The target is a bacterial DUF7660 domain-containing protein, possibly just one domain of it.

Target sequence: MNPTLFELVNKVADETTFLNFLDALRKDKLANEEWANETIELFLDAAVEWGTASTNGLPYYEKPDNPWRRCAQILYMGKVYE

Starting nanobody, numbered sequentially along the chain: QVQLVESGGGLVRTGGSLRLSCAASGSVSSLFILKWYRQAPGLQREWIATIGIFGGAYYASSVEGRFTGSRENEETVYLYLNNLEPEDTAVYYCEVLLVRTKRSYWGQGTQVTVSS

Predicted starting complex, target first:
């Protein structure tokens, strides 16, 4: 049973776990999972928009101290942020 | 349009446990914060927990240590109710707050009854 992207993003702590997450994200797109942002352009726009808006945290979101996890969260939002 | 379905309520004896769930459907493919409330008969609705977009949980002092919130994924959040006492008897509600639009949606509630 494969962990979900949500589980994987929350486990990112270093380069190895980040690359595992990135690979899972790639596989998720290849499997034609429903994505809010279906093109590279929409994905990058969502990641940038959420990443910029959350630079100093958000209500009920604490920016992690770990930069690998922070970067993984930004990429995750590339998929889901609208 | 967001639709919320709470489940998991029921009758349990003092000291027992229940798992409530709140599943969001419709146009909730994006970020939301989920809050749990409860309302006992004749009392005002009480905030008890908030679950953030990546699953961080925050609790009212009245339930901290006994209740645990967790987020399974983008759509589903659980609230584990442990060591239940009769004073925990209430209708439990979830509220989804969409981060981007600030719109709020409420479930219909699920009854929790704790017998002595």
């Amino acid at each position: 049973m494969n962990p979900t992207l949500f589980e994987l993003v929350n486990k990112v702590a270093d380069e190895t776990t980040f690359l595992n997450f990135l690979d899972a994200l790639r596989k998720d797109k290849l499997a034609n999972e429903e994505w809010a942002n279906e093109t590279i352009e929409l994905f990058l726009d969502a990641a940038v928009e959420w990443g910029t808006a959350s630079t100093n945290g958000l209500p009920y979101y604490e920016k992690p101290d770990n930069p690998w996890r922070r970067c993984a969260q930004i990429l995750y939002m590339g998929k889901v942020y609208e | 349009q967001v639709q919320l379905v709470e489940s998991g309520g029921g009758l349990v004896r003092t000291g027992g446990s229940l798992r409530l769930s709140c599943a969001a459907s419709g146009s909730v493919s994006s970020l939301f914060i989920l809050k749990w409330y409860r309302q006992a008969p004749g009392l005002q609705r009480e905030w008890i927990a908030t679950i953030g977009i990546f699953g961080g949980a925050y609790y009212a002092s009245s339930v901290e240590g006994r209740f645990t919130g967790s987020r399974e994924n983008e759509e589903t959040v659980y609230l584990y109710l442990n060591n239940l006492e009769p004073e925990d008897t209430a209708v439990y509600y979830c509220e989804v707050l969409l981060v981007r639009t600030k719109r709020s949606y409420w479930g219909q509630g699920t009854q929790v009854t704790v017998s002595s």

All structures and changes in binding described here were predicted by computation, and none was measured.

## Candidate 1

The binder mutations were I to N at position 53 (CDR2) and R to I at position 100 (CDR3). I53 had rested against target W50 and Y61, while R100 hydrogen-bonded to the backbone of target E82. The predicted effect was strongly negative. No reliable complex emerged, perhaps because a greasy contact and a polar one vanished together.

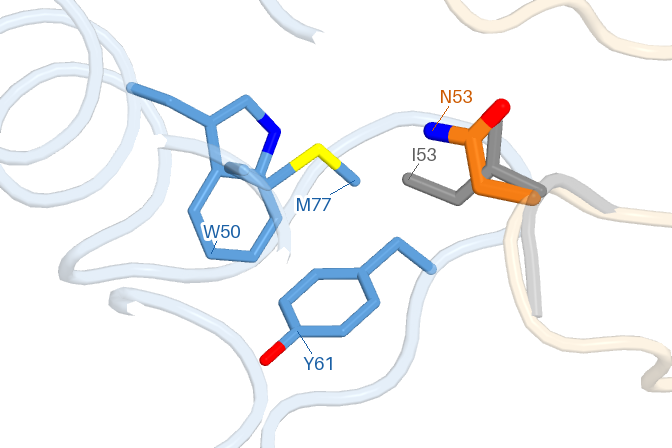
I to N at position 53 near W50, Y61 and M77, with the old side chain gray, the new one orange and target residues blue. Each close-up shows one of several predicted models, with close polar atoms joined by dashes; a bond that most other predictions lack is treated as absent in the text.

## Candidate 2

CDR3 took L to F at position 98 and V to P at position 99, where neither residue had touched the target consistently. The predicted effect was positive, making this the working design. F98 lay against target E82, P99 grazed Y81, and binder F32 replaced L31 against target M77 and Y81. Proline may have stiffened the loop, though neither mutation was tested alone.

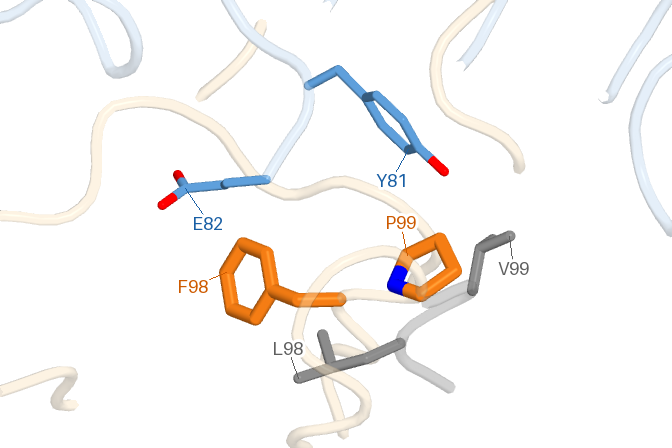
L to F at position 98 and V to P at position 99, with target Y81 and E82.

## Candidate 3

Next came F to I at position 54 (CDR2) and R to Y at position 100. F54 had nestled among target V9, W50, Y61, Q73, Y76 and M77, and R100 now formed a salt bridge with target E49. A large negative effect was predicted. The binder could not be placed confidently, plausibly for want of both the ring and the charge.

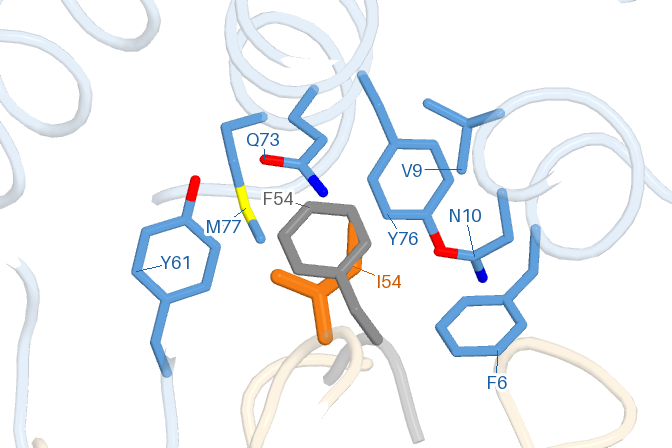
F to I at position 54, with target V9, Y61, Y76 and M77.

## Candidate 4

This candidate combined F to Y at position 32 (CDR1), I to L at position 53 and F to I at position 98. The old residues had touched target M77 and Y81, M77, and E82, respectively. The predicted effect was negative. L53 made a backbone hydrogen bond with target Y60, but Y32 disengaged and I98 only brushed E82. Tyrosine's hydroxyl may suit the nonpolar patch poorly.

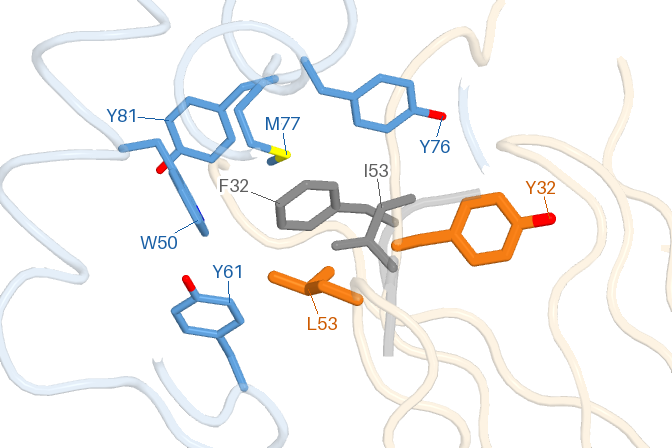
I to L at position 53 and F to Y at position 32, with target M77 and Y81.

## Candidate 5

The mutations were S to V at position 30 (CDR1), F to L at position 32 and A to I at position 57 (CDR2). S30 had touched target V80, F32 target M77 and Y81, and A57 nothing steadily. The predicted effect was positive, and all were carried forward. V30 stayed on V80, L32 additionally reached E82, and I57 remained off the interface. Valine plausibly matches the nonpolar V80 better than serine, but the credit cannot be divided.

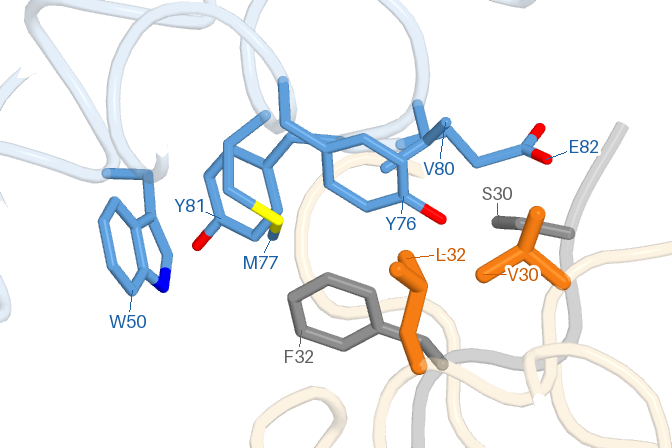
F to L at position 32 and S to V at position 30, with target M77, V80 and Y81.

## Candidate 6

F to P at position 54 came with R to L at position 100. F54 had occupied its largely aromatic pocket, while R100 paired with target D45 and E49 and hydrogen-bonded to N37. The predicted effect was sharply negative. P54 still touched the pocket, but L100 lost the salt bridges and the N37 bond, suggesting that bulk cannot replace charge there.

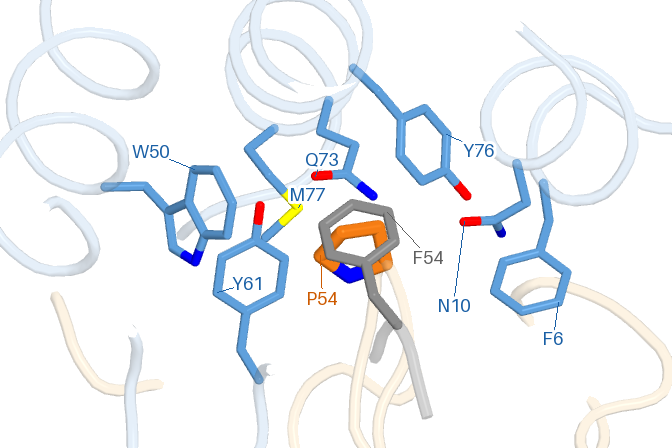
F to P at position 54, with target W50, Y61, Y76 and M77.

## Candidate 7

Here the binder took V to M at position 30, which contacted target V80, and F to K at position 98, which contacted target E82. The prediction showed a large negative effect. M30 kept its contact and K98 even gained a salt bridge with E82, although binder R100 lost its bond to target N37. These contacts do not explain so large a drop.

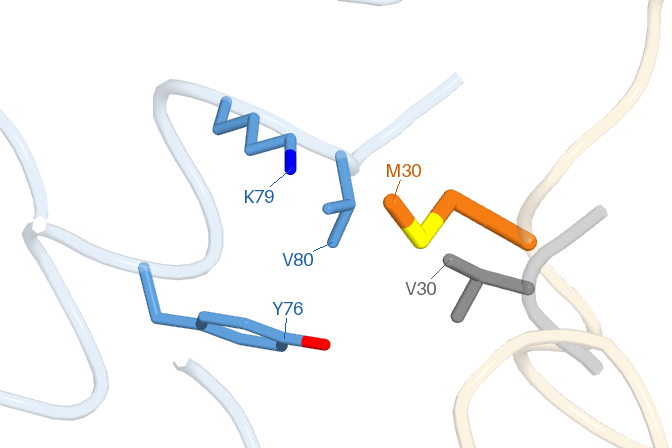
V to M at position 30, with target Y76, K79 and V80.

## Candidate 8

F to K at position 54 accompanied P to E at position 99, replacing the pocket ring and a proline lying against target Y81. The predicted effect was heavily negative. No dependable binding geometry was found. Burying lysine among nonpolar residues is probably costly, and glutamate may be repelled by target E82.

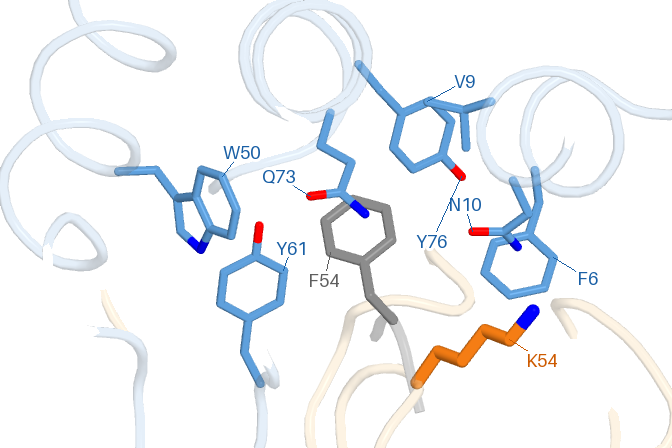
F to K at position 54, with target W50, Y61 and Y76.

## Candidate 9

CDR2 received I to N at position 51 and G to D at position 56. I51 had no stable target contact, and G56 skimmed target Y60 and Y61. Again the predicted effect was strongly negative. D56 sat near target E62, likely causing repulsion, while N51 stayed off the interface and may have unsettled the nanobody's own packing.

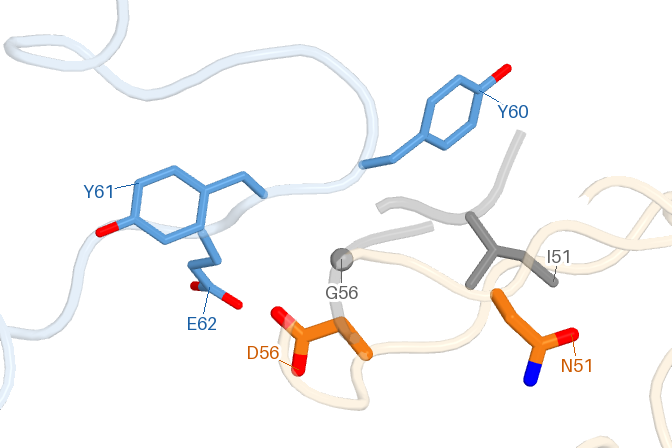
G to D at position 56 and I to N at position 51, with target Y60, Y61 and E62.

## Candidate 10

In CDR1, V to S at position 30 joined L to Y at position 32. V30 had leaned on target V80, and L32 on target M77, Y81 and E82. The predicted effect was negative and large. S30 hydrogen-bonded to E82 and the V80 backbone, but tyrosine at position 32 disengaged once more. The new polar bonds apparently could not compensate for lost hydrophobic packing.

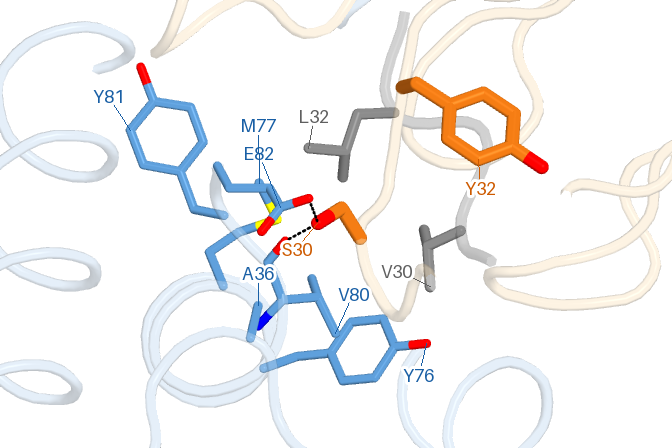
L to Y at position 32 and V to S at position 30, with target M77, V80, Y81 and E82.

## Candidate 11

L to F at position 32 and F to L at position 98 restored the starting residues, replacing side chains on target M77, Y81 and E82, and on E82, respectively. This had a negative predicted effect. F32 added V80, but L98 scarcely reached E82, and binder E74 lost its hydrogen bond to target Y76. Position 98 may need the ring's reach.

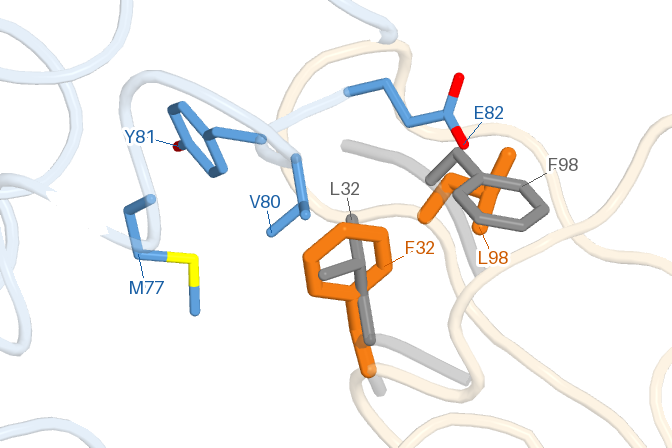
L to F at position 32 and F to L at position 98, with target M77, V80, Y81 and E82.

## Candidate 12

The mutations were L to S at position 32, F to Q at position 54 and R to H at position 100. These residues had covered the target's M77/Y81 patch, aromatic pocket and D45/E49 pair, respectively. The predicted effect was severely negative. The binder's placement became uncertain, probably because polar residues replaced hydrophobic ones and histidine is short and mostly uncharged.

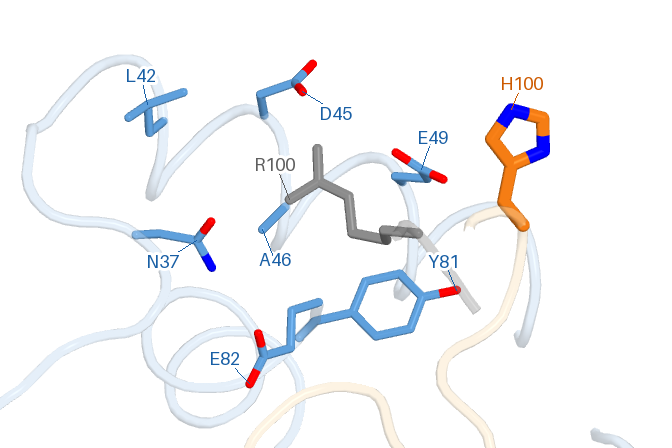
R to H at position 100, laid onto the earlier design's pose, with target N37, D45 and E49.

## Candidate 13

L to M at position 32 was paired with G to Y at position 56. L32 had contacted target M77, Y81 and E82, while G56 lightly touched target Y60 and Y61. The predicted effect came out negative. M32 traded E82 for V80, and Y56 met target P59, Y60 and E62. Binder T50, I53 and Y58 lost contacts, so the added bulk may have displaced CDR2.

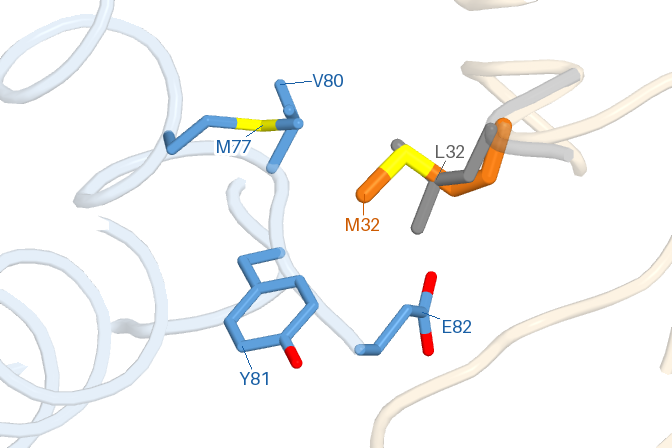
L to M at position 32, with target M77, V80, Y81 and E82.

## Candidate 14

This candidate carried L to F at position 32, I to K at position 33 (CDR1) and F to Y at position 54. The old residues had sat on the target's M77/Y81 patch, Y60 and pocket, respectively. A strongly negative effect was predicted. F32 added V80, K33 stayed on Y60, and Y54 hydrogen-bonded to the target Q73 backbone but left Y76. Burying extra polar groups may have been the cost.

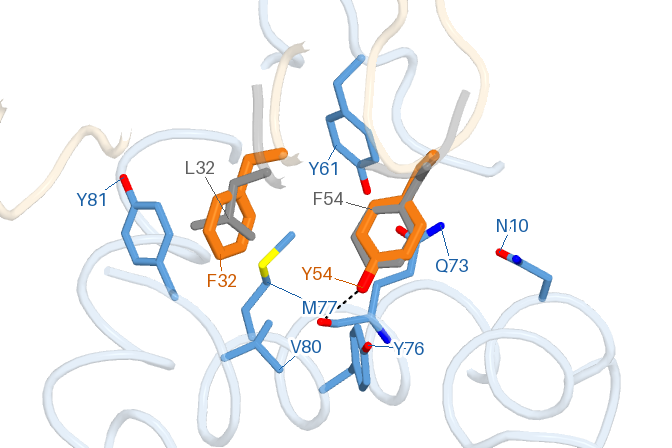
F to Y at position 54 and L to F at position 32, with target Q73, Y76, M77 and Y81.

## Candidate 15

V to I at position 30 came with Y to S at position 58 (CDR2), residues that had touched target V80 and P59, respectively. The predicted effect was positive, giving a new working design. Both replacements kept their partners, and binder L32 let go of target E82. Isoleucine may cover V80 better, but the contacts offer no clear explanation.

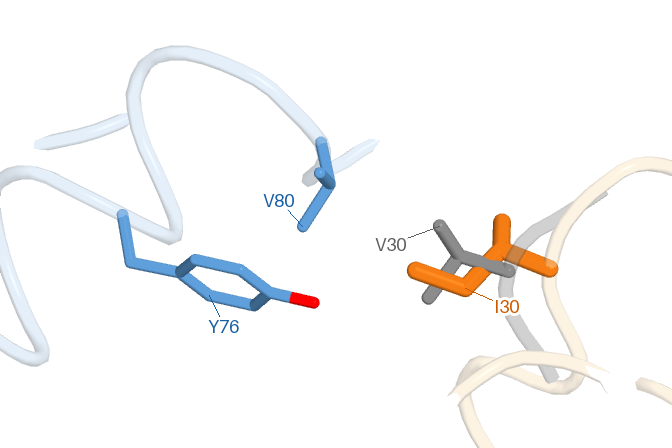
V to I at position 30, with target Y76 and V80.

## Candidate 16

F to T at position 54, in the pocket, was combined with T to N at position 101 (CDR3), beside target E82. The effect was predicted to be negative. N101 gained a hydrogen bond to E82, but T54 touched only target Q73, presumably leaving the pocket underfilled.

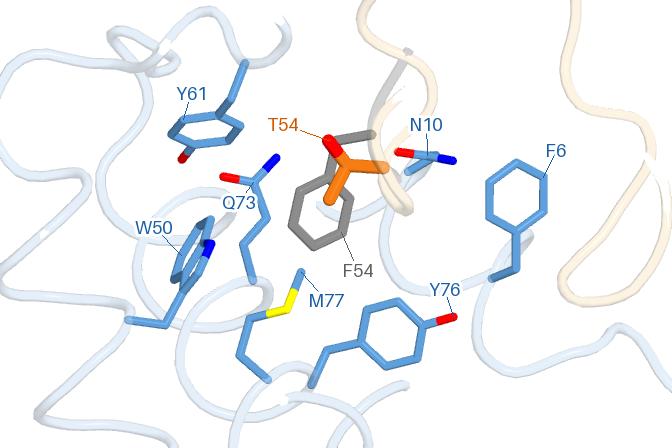
F to T at position 54, with target W50, Y61, Q73 and Y76.

## Candidate 17

F to R at position 54 and R to F at position 100 exchanged the pocket ring and the partner of target D45 and E49. The predicted effect was deeply negative. No convincing complex was modelled, likely because each site was offered the chemistry suited to the other.

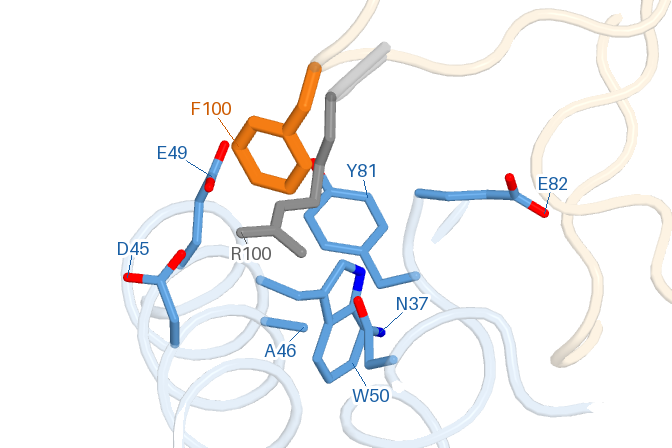
R to F at position 100, laid onto the earlier design's pose, with target N37, D45 and E49.

## Candidate 18

G to P at position 56, at the edge of target Y60 and Y61, accompanied R to Q at position 100, which had bridged target D45 and E49. A large negative effect was predicted. P56 pressed against Y60, Y61 and E62, possibly straining CDR2. Q100 hydrogen-bonded to E49 but, being neutral, could not keep the salt bridges.

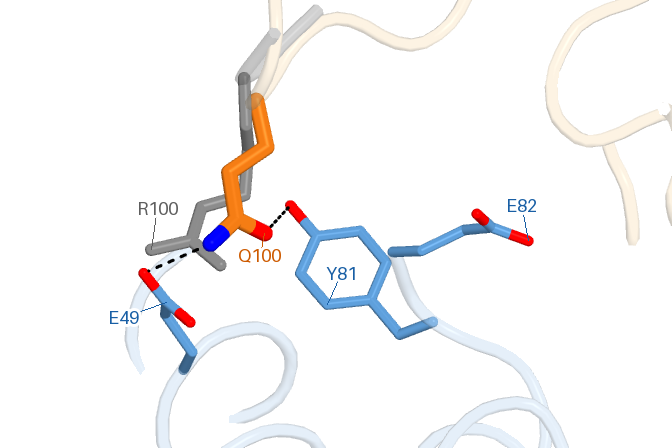
R to Q at position 100, with the old binder laid onto the new pose, near target E49, Y81 and E82.

## What the predictions favor

Candidate 15 was the best overall, with a confidently modelled interface and far better predicted binding than the start. It carried I30, L32, I57, S58, F98 and P99.

Final sequence: QVQLVESGGGLVRTGGSLRLSCAASGSVSILLILKWYRQAPGLQREWIATIGIFGGISYASSVEGRFTGSRENEETVYLYLNNLEPEDTAVYYCEVLFPRTKRSYWGQGTQVTVSS

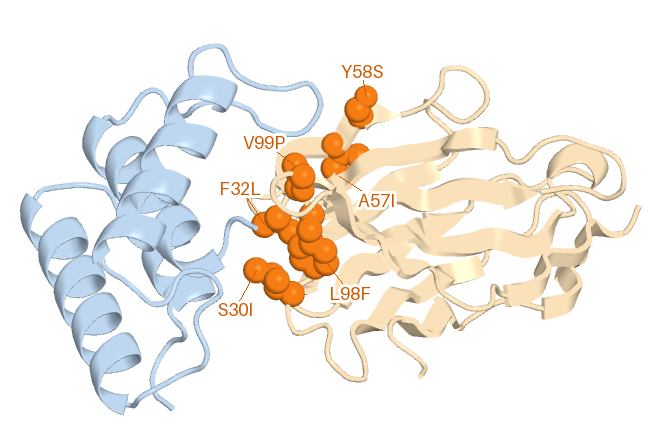
The final complex, with the target pale blue, the binder pale orange and side chains differing from the start as orange spheres.

The predictions favored phenylalanine at binder position 54, filling the target's W50/Y61/Y76/M77 pocket, and arginine at 100, pairing with target D45 and E49. Every candidate replacing either fared worse, though always alongside other mutations.

Around these, they favored branched hydrophobic residues: binder I30 on target V80, L32 on M77 and Y81, I33 on Y60, and I53 on F6 and M77. In CDR3, F98 and P99 together suited target E82 and Y81. They argued against tyrosine at 32, charge at 54, and acidic, bulky or rigid replacements for glycine at 56, and against giving up hydrophobic packing for an extra polar bond.